Mutating a nanobody against VacJ

The target is VacJ from Bacteroidota, or possibly one domain of it: MFDTVNRDVLILFPKQPLFDWVNYIFPDDKLKCPKPMAHDAGDVFLIPEFTHPDDAIEYLKENFIEFFEQELFDWTTDENLWPEKLTWELFETWFHYSIQSVVMDILDEEIEKKDF

The starting nanobody is: QVQLQESGGGLVQAGGSLRLSCAASGRTSSIYGMGWFRQAPGKEREFVATIRLRDDSTYYTDSVKGRFTISRDNAKNTVYLQMNSLKPDDTAVYYCAAGLAKHVYAIKYGLADYWGQGTQVTVSS

Backbone model:
Amino acid sequence: MFDTVNRDVLILFPKQPLFDWVNYIFPDDKLKCPKPMAHDAGDVFLIPEFTHPDDAIEYLKENFIEFFEQELFDWTTDENLWPEKLTWELFETWFHYSIQSVVMDILDEEIEKKDF
Amino acid sequence: QVQLQESGGGLVQAGGSLRLSCAASGRTSSIYGMGWFRQAPGKEREFVATIRLRDDSTYYTDSVKGRFTISRDNAKNTVYLQMNSLKPDDTAVYYCAAGLAKHVYAIKYGLADYWGQGTQVTVSS
Repeated sequence: MFDTVNRDVLILFPKQPLFDWVNYIFPDDKLKCPKPMAHDAGDVFLIPEFTHPDDAIEYLKENFIEFFEQELFDWTTDENLWPEKLTWELFETWFHYSIQSVVMDILDEEIEKKDF
Repeated sequence: QVQLQESGGGLVQAGGSLRLSCAASGRTSSIYGMGWFRQAPGKEREFVATIRLRDDSTYYTDSVKGRFTISRDNAKNTVYLQMNSLKPDDTAVYYCAAGLAKHVYAIKYGLADYWGQGTQVTVSS
């Protein structure tokens, strides 16, 4: 009964090294990294639809910098506070990732983008 | 670009109240947090209060807790600072601030992305 969409989903969950960085730049009230199953613990991105799961992983490996930058931007827009070099190894150290290929929209309404 | 305009400042006797307003215009859908800072003559600008626009969670500096309340009106993109039990030490120019960072943590460190021009609050004894 539910319709699928022509997108895959990337979910990023933070790991402790991300929060070590947050706590370094904002030291007054140290934050603990949430467990992945906690509500609202991860960030969700609609990404292109892929036929084979290996293609979706390769897409992430080819495009991870943009996702990493979005995660850093969410804490501070001051790029001088960001890590100097964003590598795939660093990304895997700072995030767990999950890609899901079956995405259903249960509403009849079109999805709207709120960013302008 | 977001523009912030403060209003509501003025002269008030100690023990009195004032309500400051900050109206945001422009690309306001990109703002995740708003807050208030103040600066007295000869002193550094200090954090007063912040509100996270997603869930209305608030943070206050210790010296204003229980006396000041930050709140907002979503329909008008406006944030308020209700200041009660005012003291002469509250005398300052009050600045509105807004941030693009989703987690709203940078604002209390003065790393806001947009600032207003300020409104004077003077508390007489």

The site on VacJ combines a helical stretch carrying F73, D74 and W75 with loop residues such as F26, D29 and T77, and D43 on a strand. It offers aromatic rings and negative charges, which the nanobody meets mainly through its CDR3 loop. Residues are numbered sequentially along each chain, without an antibody numbering scheme.

All structures and binding outcomes here come from computation, and none from measurement. Each step mutates the best design so far, called the reference, which stays in place unless a variant is predicted to bind better.

1. What happens with K102E/H103L? In CDR3, K102 forms a salt bridge with the target's D43, H103 lies against its W75, and both make backbone hydrogen bonds to its D74. The variant is predicted to bind far worse, and no reliable bound structure emerges. Glutamate probably meets repulsion where lysine finds a partner, though the histidine's loss may also matter.

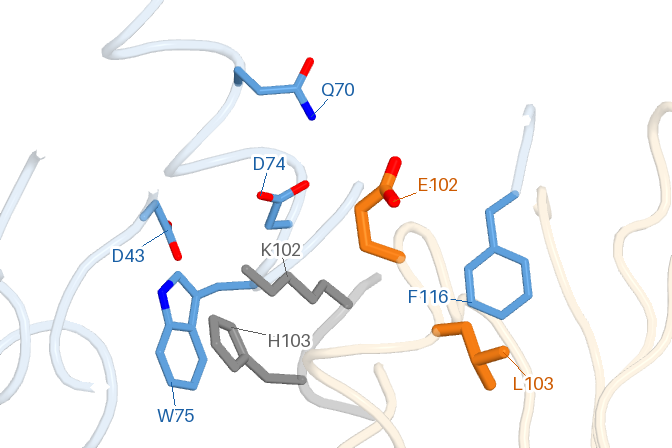
K102E/H103L near the target's D43, Q70, D74, W75 and F116, with old side chains gray, new ones orange and target residues blue. Only one of the repeated predictions is pictured each time, with dashes for its possible hydrogen bonds; some don't hold up in repeat predictions, and the text doesn't count them.

2. How does Y105S/K108N fare? Y105 rests on the target's F26, L31 and W75, while K108 pairs with its D29. This step is predicted to weaken binding greatly, leaving the nanobody's placement uncertain. The small polar replacements likely give up both nonpolar packing and charge pairing, but we cannot separate their effects.

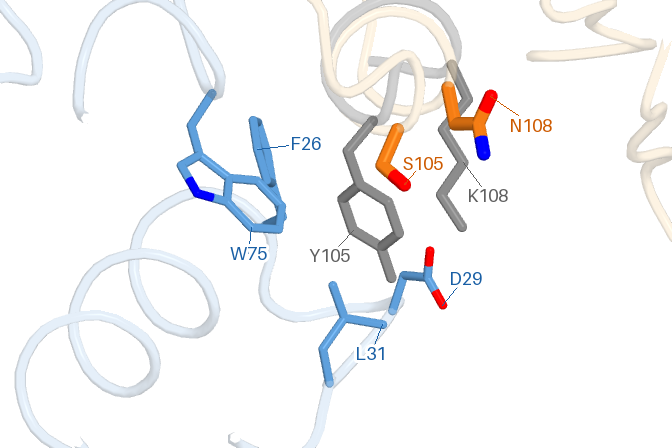
Y105S/K108N with the target's F26, D29, L31 and W75.

3. What about Y109I? The tyrosine lies along the target's F26, P27 and D28, and hydrogen bonds to D28. The isoleucine variant is predicted to bind worse, with no dependable picture of its contacts. Its side chain cannot form hydrogen bonds, which may matter beside this acidic loop.

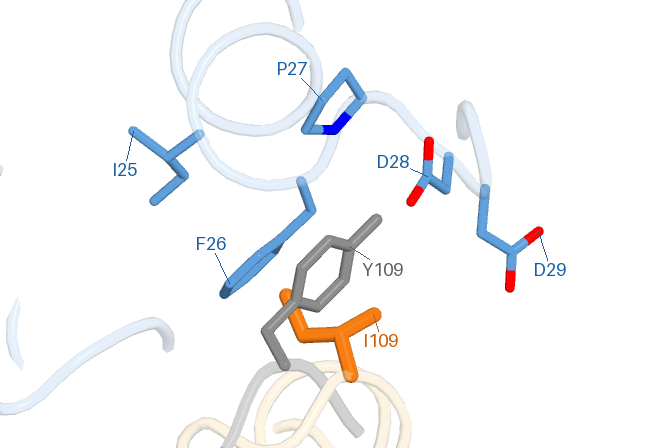
Y109I beside the target's loop from I25 to D29.

4. What does L111D do at a leucine that touches the target's F26? It is predicted to weaken binding sharply, and no clear binding arrangement is found. A carboxylate is costly to strip of water, and a phenylalanine ring probably offers little in return.

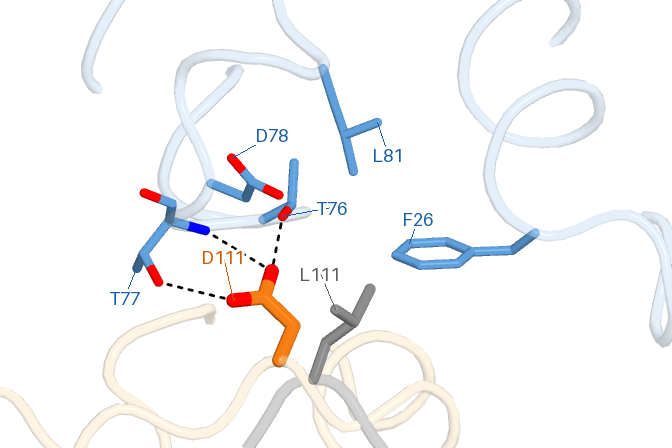
L111D with the target's F26, T76, T77, D78 and L81.

5. What would you expect of R54I, in CDR2, where arginine forms a salt bridge with the target's D40? The variant is predicted to bind better and becomes the reference. I54 makes no lasting target contact. Elsewhere, the nanobody's Y109 gains a hydrogen bond to the target's D29 and stops packing against D28, while its L111 leaves the target's F26. The salt bridge appears dispensable, but these contacts do not clearly explain the gain.

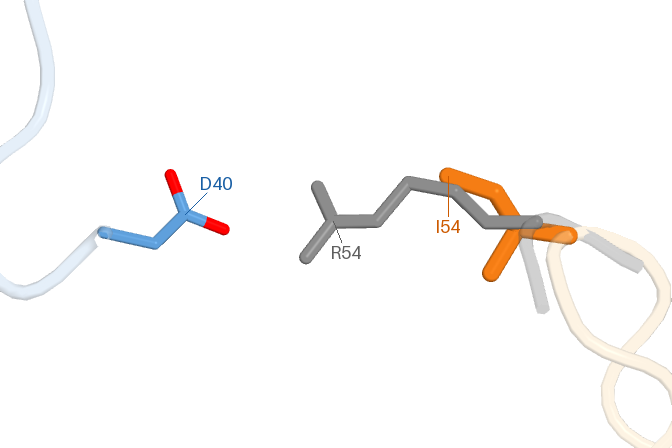
R54I with the target's D40.

6. Which way does A101D/D113K go? A101 sits against the target's W75, and D113 touches and hydrogen bonds to its T77. The pair is predicted to weaken binding severely, and the complex cannot be modelled reliably. Placing a charge against tryptophan, disturbing the bond to threonine, or both could be responsible.

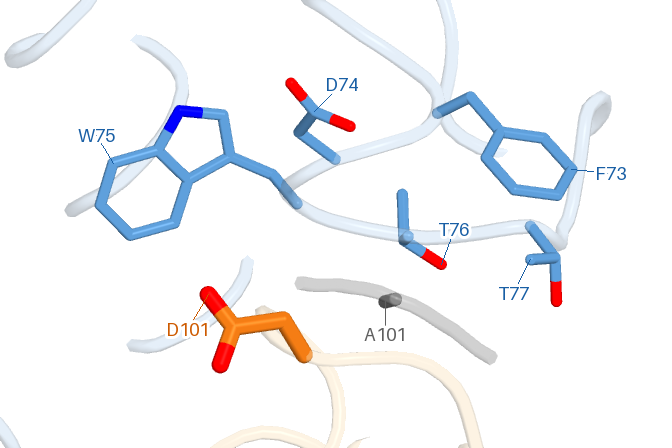
A101D, laid onto the earlier design's pose, with the target's F73 through T77.

7. What follows from K108L, at the lysine that pairs with the target's D29? The design is predicted to bind much worse, with no settled position on VacJ. Leucine keeps a hydrocarbon chain but lacks the charged tip, which suggests that the salt bridge is what counts here.

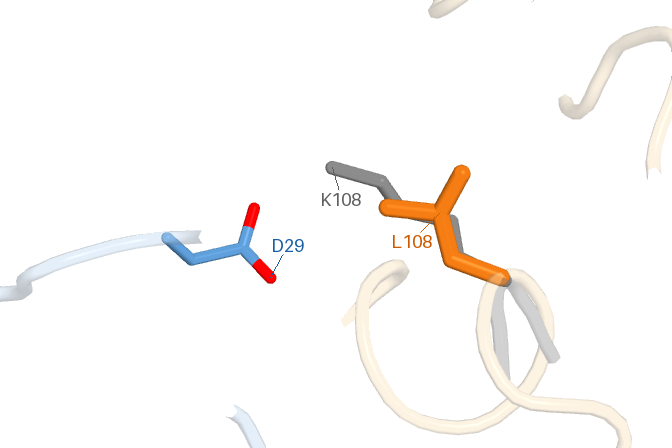
K108L, laid onto the earlier design's pose, with the target's D29.

8. How about Y105V/Y109N? Y105 now contacts the target's F26, D29, L31 and W75; Y109 touches its F26 and P27 and hydrogen bonds to D29 and the D28 backbone. Together the mutations are predicted to strengthen binding, and both join R54I in the reference. V105 keeps F26, D29 and W75, and N109 keeps F26 and the bond to D29. The nanobody's L111 returns to F26 and its S29 meets the target's D115, while its A101 and A106 loosen from W75 and F26. Smaller side chains may let CDR3 settle differently, though neither mutation can take the credit alone.

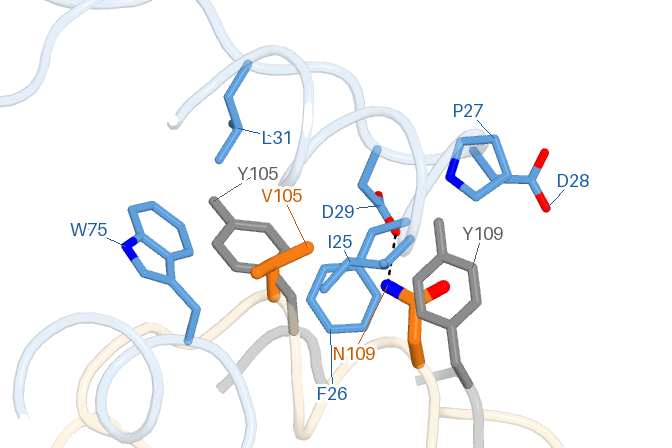
Y105V/Y109N with the target's I25 through D29, L31 and W75.

9. Where does K102N/V105L lead? K102 still engages the target's D43 and D74, and V105 its F26, D29 and W75. This variant is predicted to bind far worse and yields no trustworthy complex. Asparagine cannot form the salt bridge, and leucine may fit poorly in valine's space; either could account for the loss.

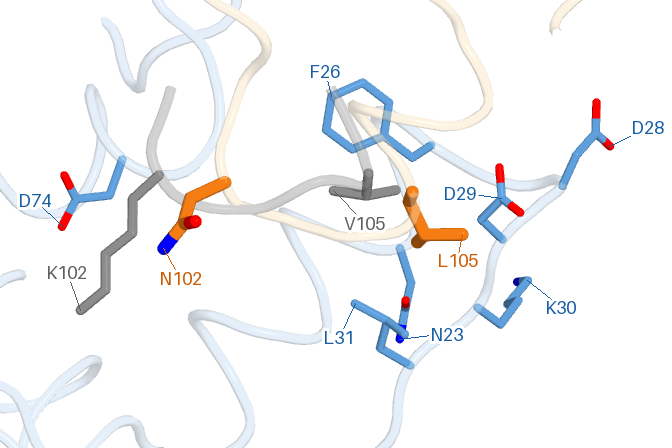
K102N/V105L, laid onto the earlier design's pose, with target residues including F26, D29, L31 and D74.

10. What comes of L100E, where leucine leans on the target's F73? Predicted binding is about the same, so the reference keeps leucine. Glutamate also lies against F73, perhaps using its methylene groups while its charge stays in water.

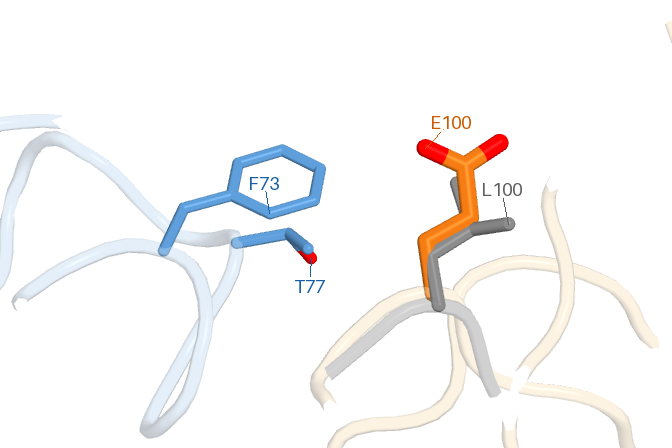
L100E with the target's F73 and T77.

11. And N109T, at the asparagine that touches the target's F26 and hydrogen bonds to its D29? This mutation is predicted to weaken binding greatly. Threonine keeps F26 but loses the hydrogen bond. The nanobody's V105 also leaves D29, although its A101 regains the target's W75. Threonine's hydroxyl probably cannot reach as far as asparagine's amide.

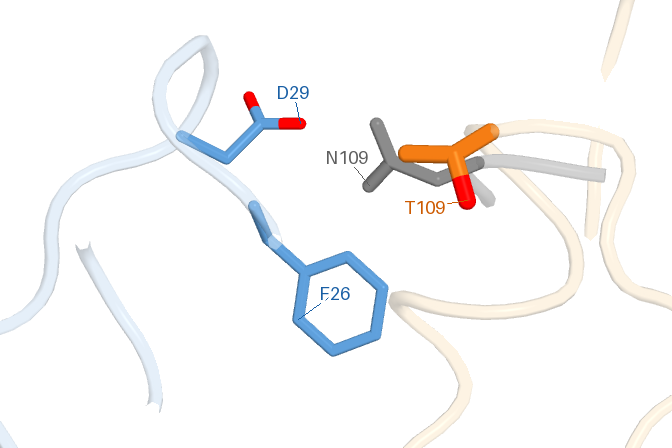
N109T with the target's F26 and D29.

12. What does K102R change, given lysine's salt bridge to the target's D43 and backbone bond to D74? The variant is predicted to bind about as well, and lysine stays. Arginine preserves those contacts and adds a salt bridge to D74. Either positive side chain seems to serve, with no evident benefit from the extra pairing.

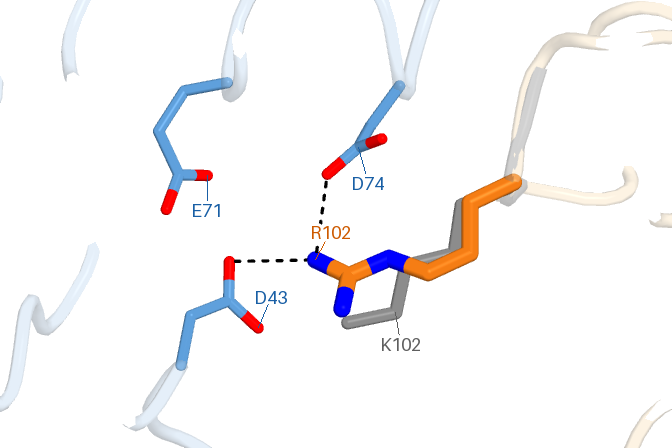
K102R with the target's D43, E71 and D74.

13. How does A106G/N109Q turn out? A106 only grazes the target's F26 and W75, while N109 contacts F26 and bonds to D29. The design is predicted to bind much worse, and its bound geometry is unresolved. Glycine may make the loop too flexible, or glutamine's extra length may misplace the amide.

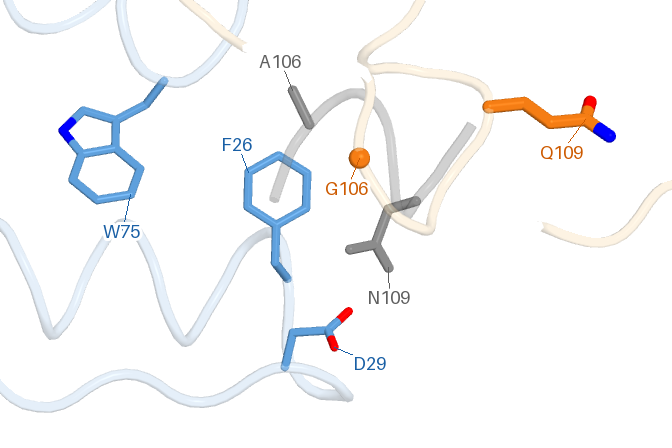
A106G/N109Q, laid onto the earlier design's pose, with the target's F26, D29 and W75.

14. What is the effect of D113S, where aspartate touches and hydrogen bonds to the target's T77? It is predicted to weaken binding markedly, with no convincing placement of the nanobody. Serine can hydrogen bond too, but it is shorter and uncharged, so the carboxylate's reach or charge likely matters.

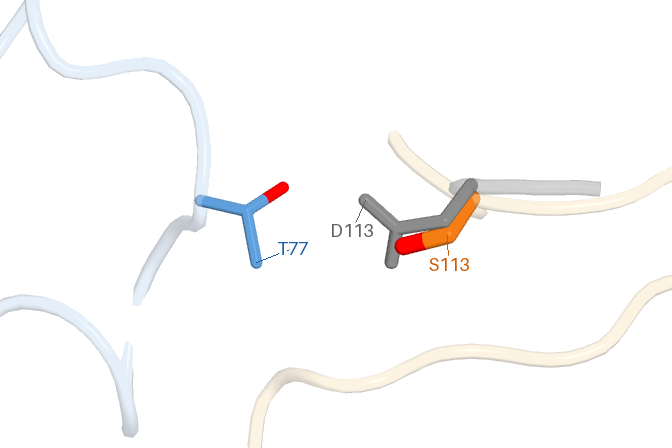
D113S with the target's T77.

15. What do you make of S29T/L100I? The nanobody's S29, in CDR1, touches the target's D115, and L100 rests on its F73. The variant is predicted to bind far worse. Yet T29 still meets D115, and I100 keeps F73 while adding the target's T77. The contacts do not explain this result, and neither mutation is tested alone.

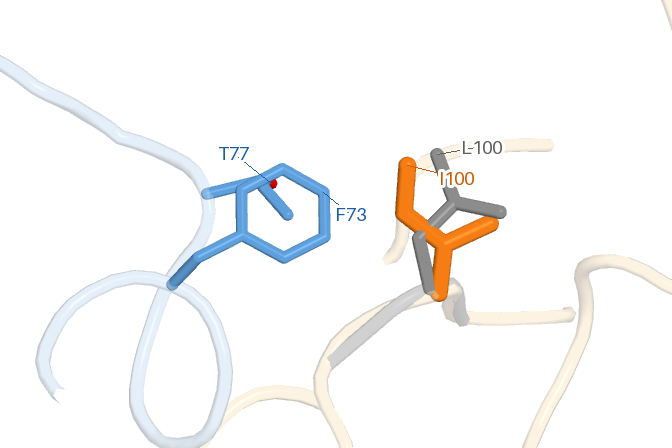
L100I with the target's F73 and T77.

16. What happens with L111M, at the leucine lying against the target's F26? The design is predicted to bind better and becomes the reference. Methionine retains F26 and also reaches the target's L81. Its longer, more flexible chain probably spans these hydrophobic neighbours without the burial cost of a charged group such as aspartate.

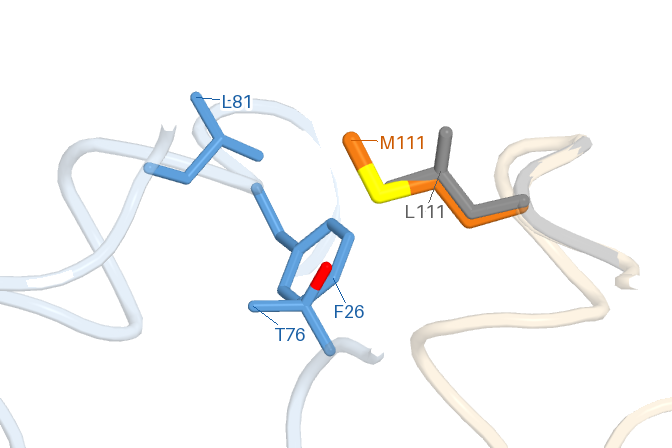
L111M with the target's F26, T76 and L81.

17. How does K108S compare, with lysine still salt bridged to the target's D29? It is predicted to weaken binding sharply. S108 has no persistent target contact, and the nanobody's V105 and N109 both lose their hold on D29. Lysine may therefore help position that aspartate for its neighbours as well as pairing with it.

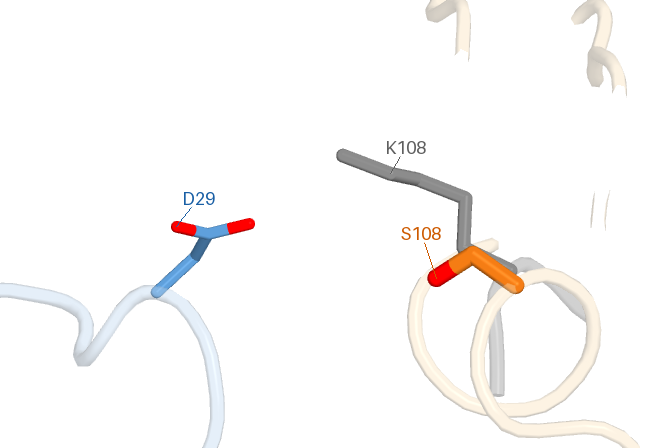
K108S with the target's D29.

18. What results from V105A/N109Q? V105 contacts the target's F26, D29 and W75, and N109 touches F26 and bonds to D29. This design is predicted to bind much worse. Both new residues touch only F26, which the nanobody's A106 now also packs against. Alanine seems too small to reach W75 and glutamine poorly placed for D29, but their shares of the loss are unknown.

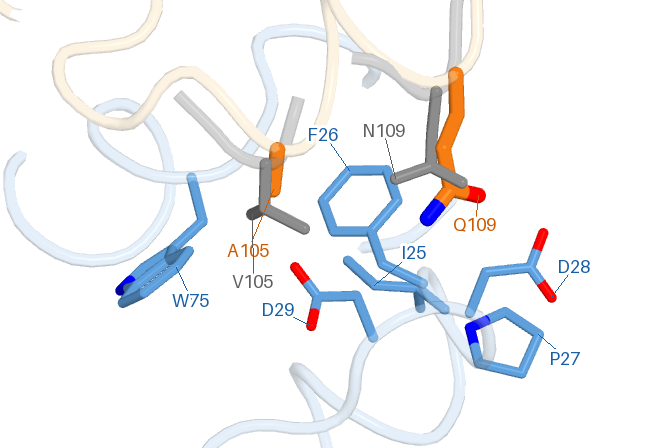
V105A/N109Q with the target's I25 through D29 and W75.

The best design carries R54I/Y105V/N109/L111M, with N109 arising from Y109N. It is predicted to bind far better than the starting nanobody, and its interface is modelled with confidence.

Its sequence is: QVQLQESGGGLVQAGGSLRLSCAASGRTSSIYGMGWFRQAPGKEREFVATIRLIDDSTYYTDSVKGRFTISRDNAKNTVYLQMNSLKPDDTAVYYCAAGLAKHVVAIKNGMADYWGQGTQVTVSS

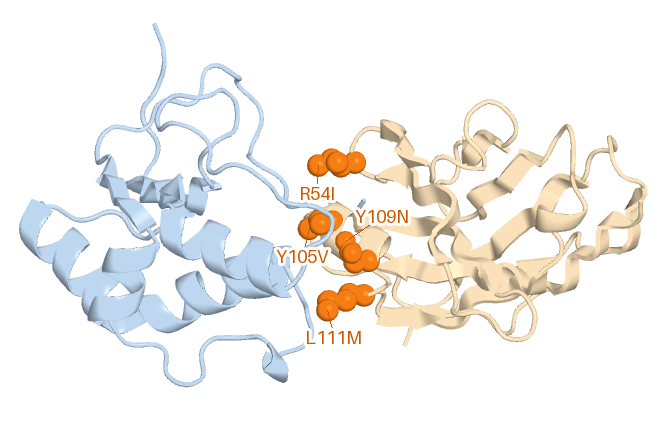
The whole final complex, with VacJ pale blue, the nanobody pale orange and side chains that differ from the start as orange spheres.

So what does VacJ want from a binder? The predictions favor a CDR3 that answers its aspartates with well placed partners. That means lysine or arginine at 102 for the target's D43, lysine at 108 for its D29, and backbone hydrogen bonds from 102 and 103 to its D74. Alongside valine at 105, asparagine is the favored side chain at 109, where it also bonds to D29. Aspartate at 113 suits the target's T77.

The target's hydrophobic residues call for a matching fit: the nanobody's V105 against F26 and W75, its H103 against W75, and its M111 across F26 and L81. Position 100 accepts leucine or glutamate against the target's F73. Outside CDR3, isoleucine is favored over arginine at 54, and in the final model it joins the nanobody's Y32 and K76 around the target's F116.

The predictions argue against removing the positive charge at 108, placing aspartate at 111, or using threonine at 109 or serine at 113. Losing the positive charge at 102 and shrinking 105 to alanine or serine also look unfavorable, although that evidence comes only from paired mutations.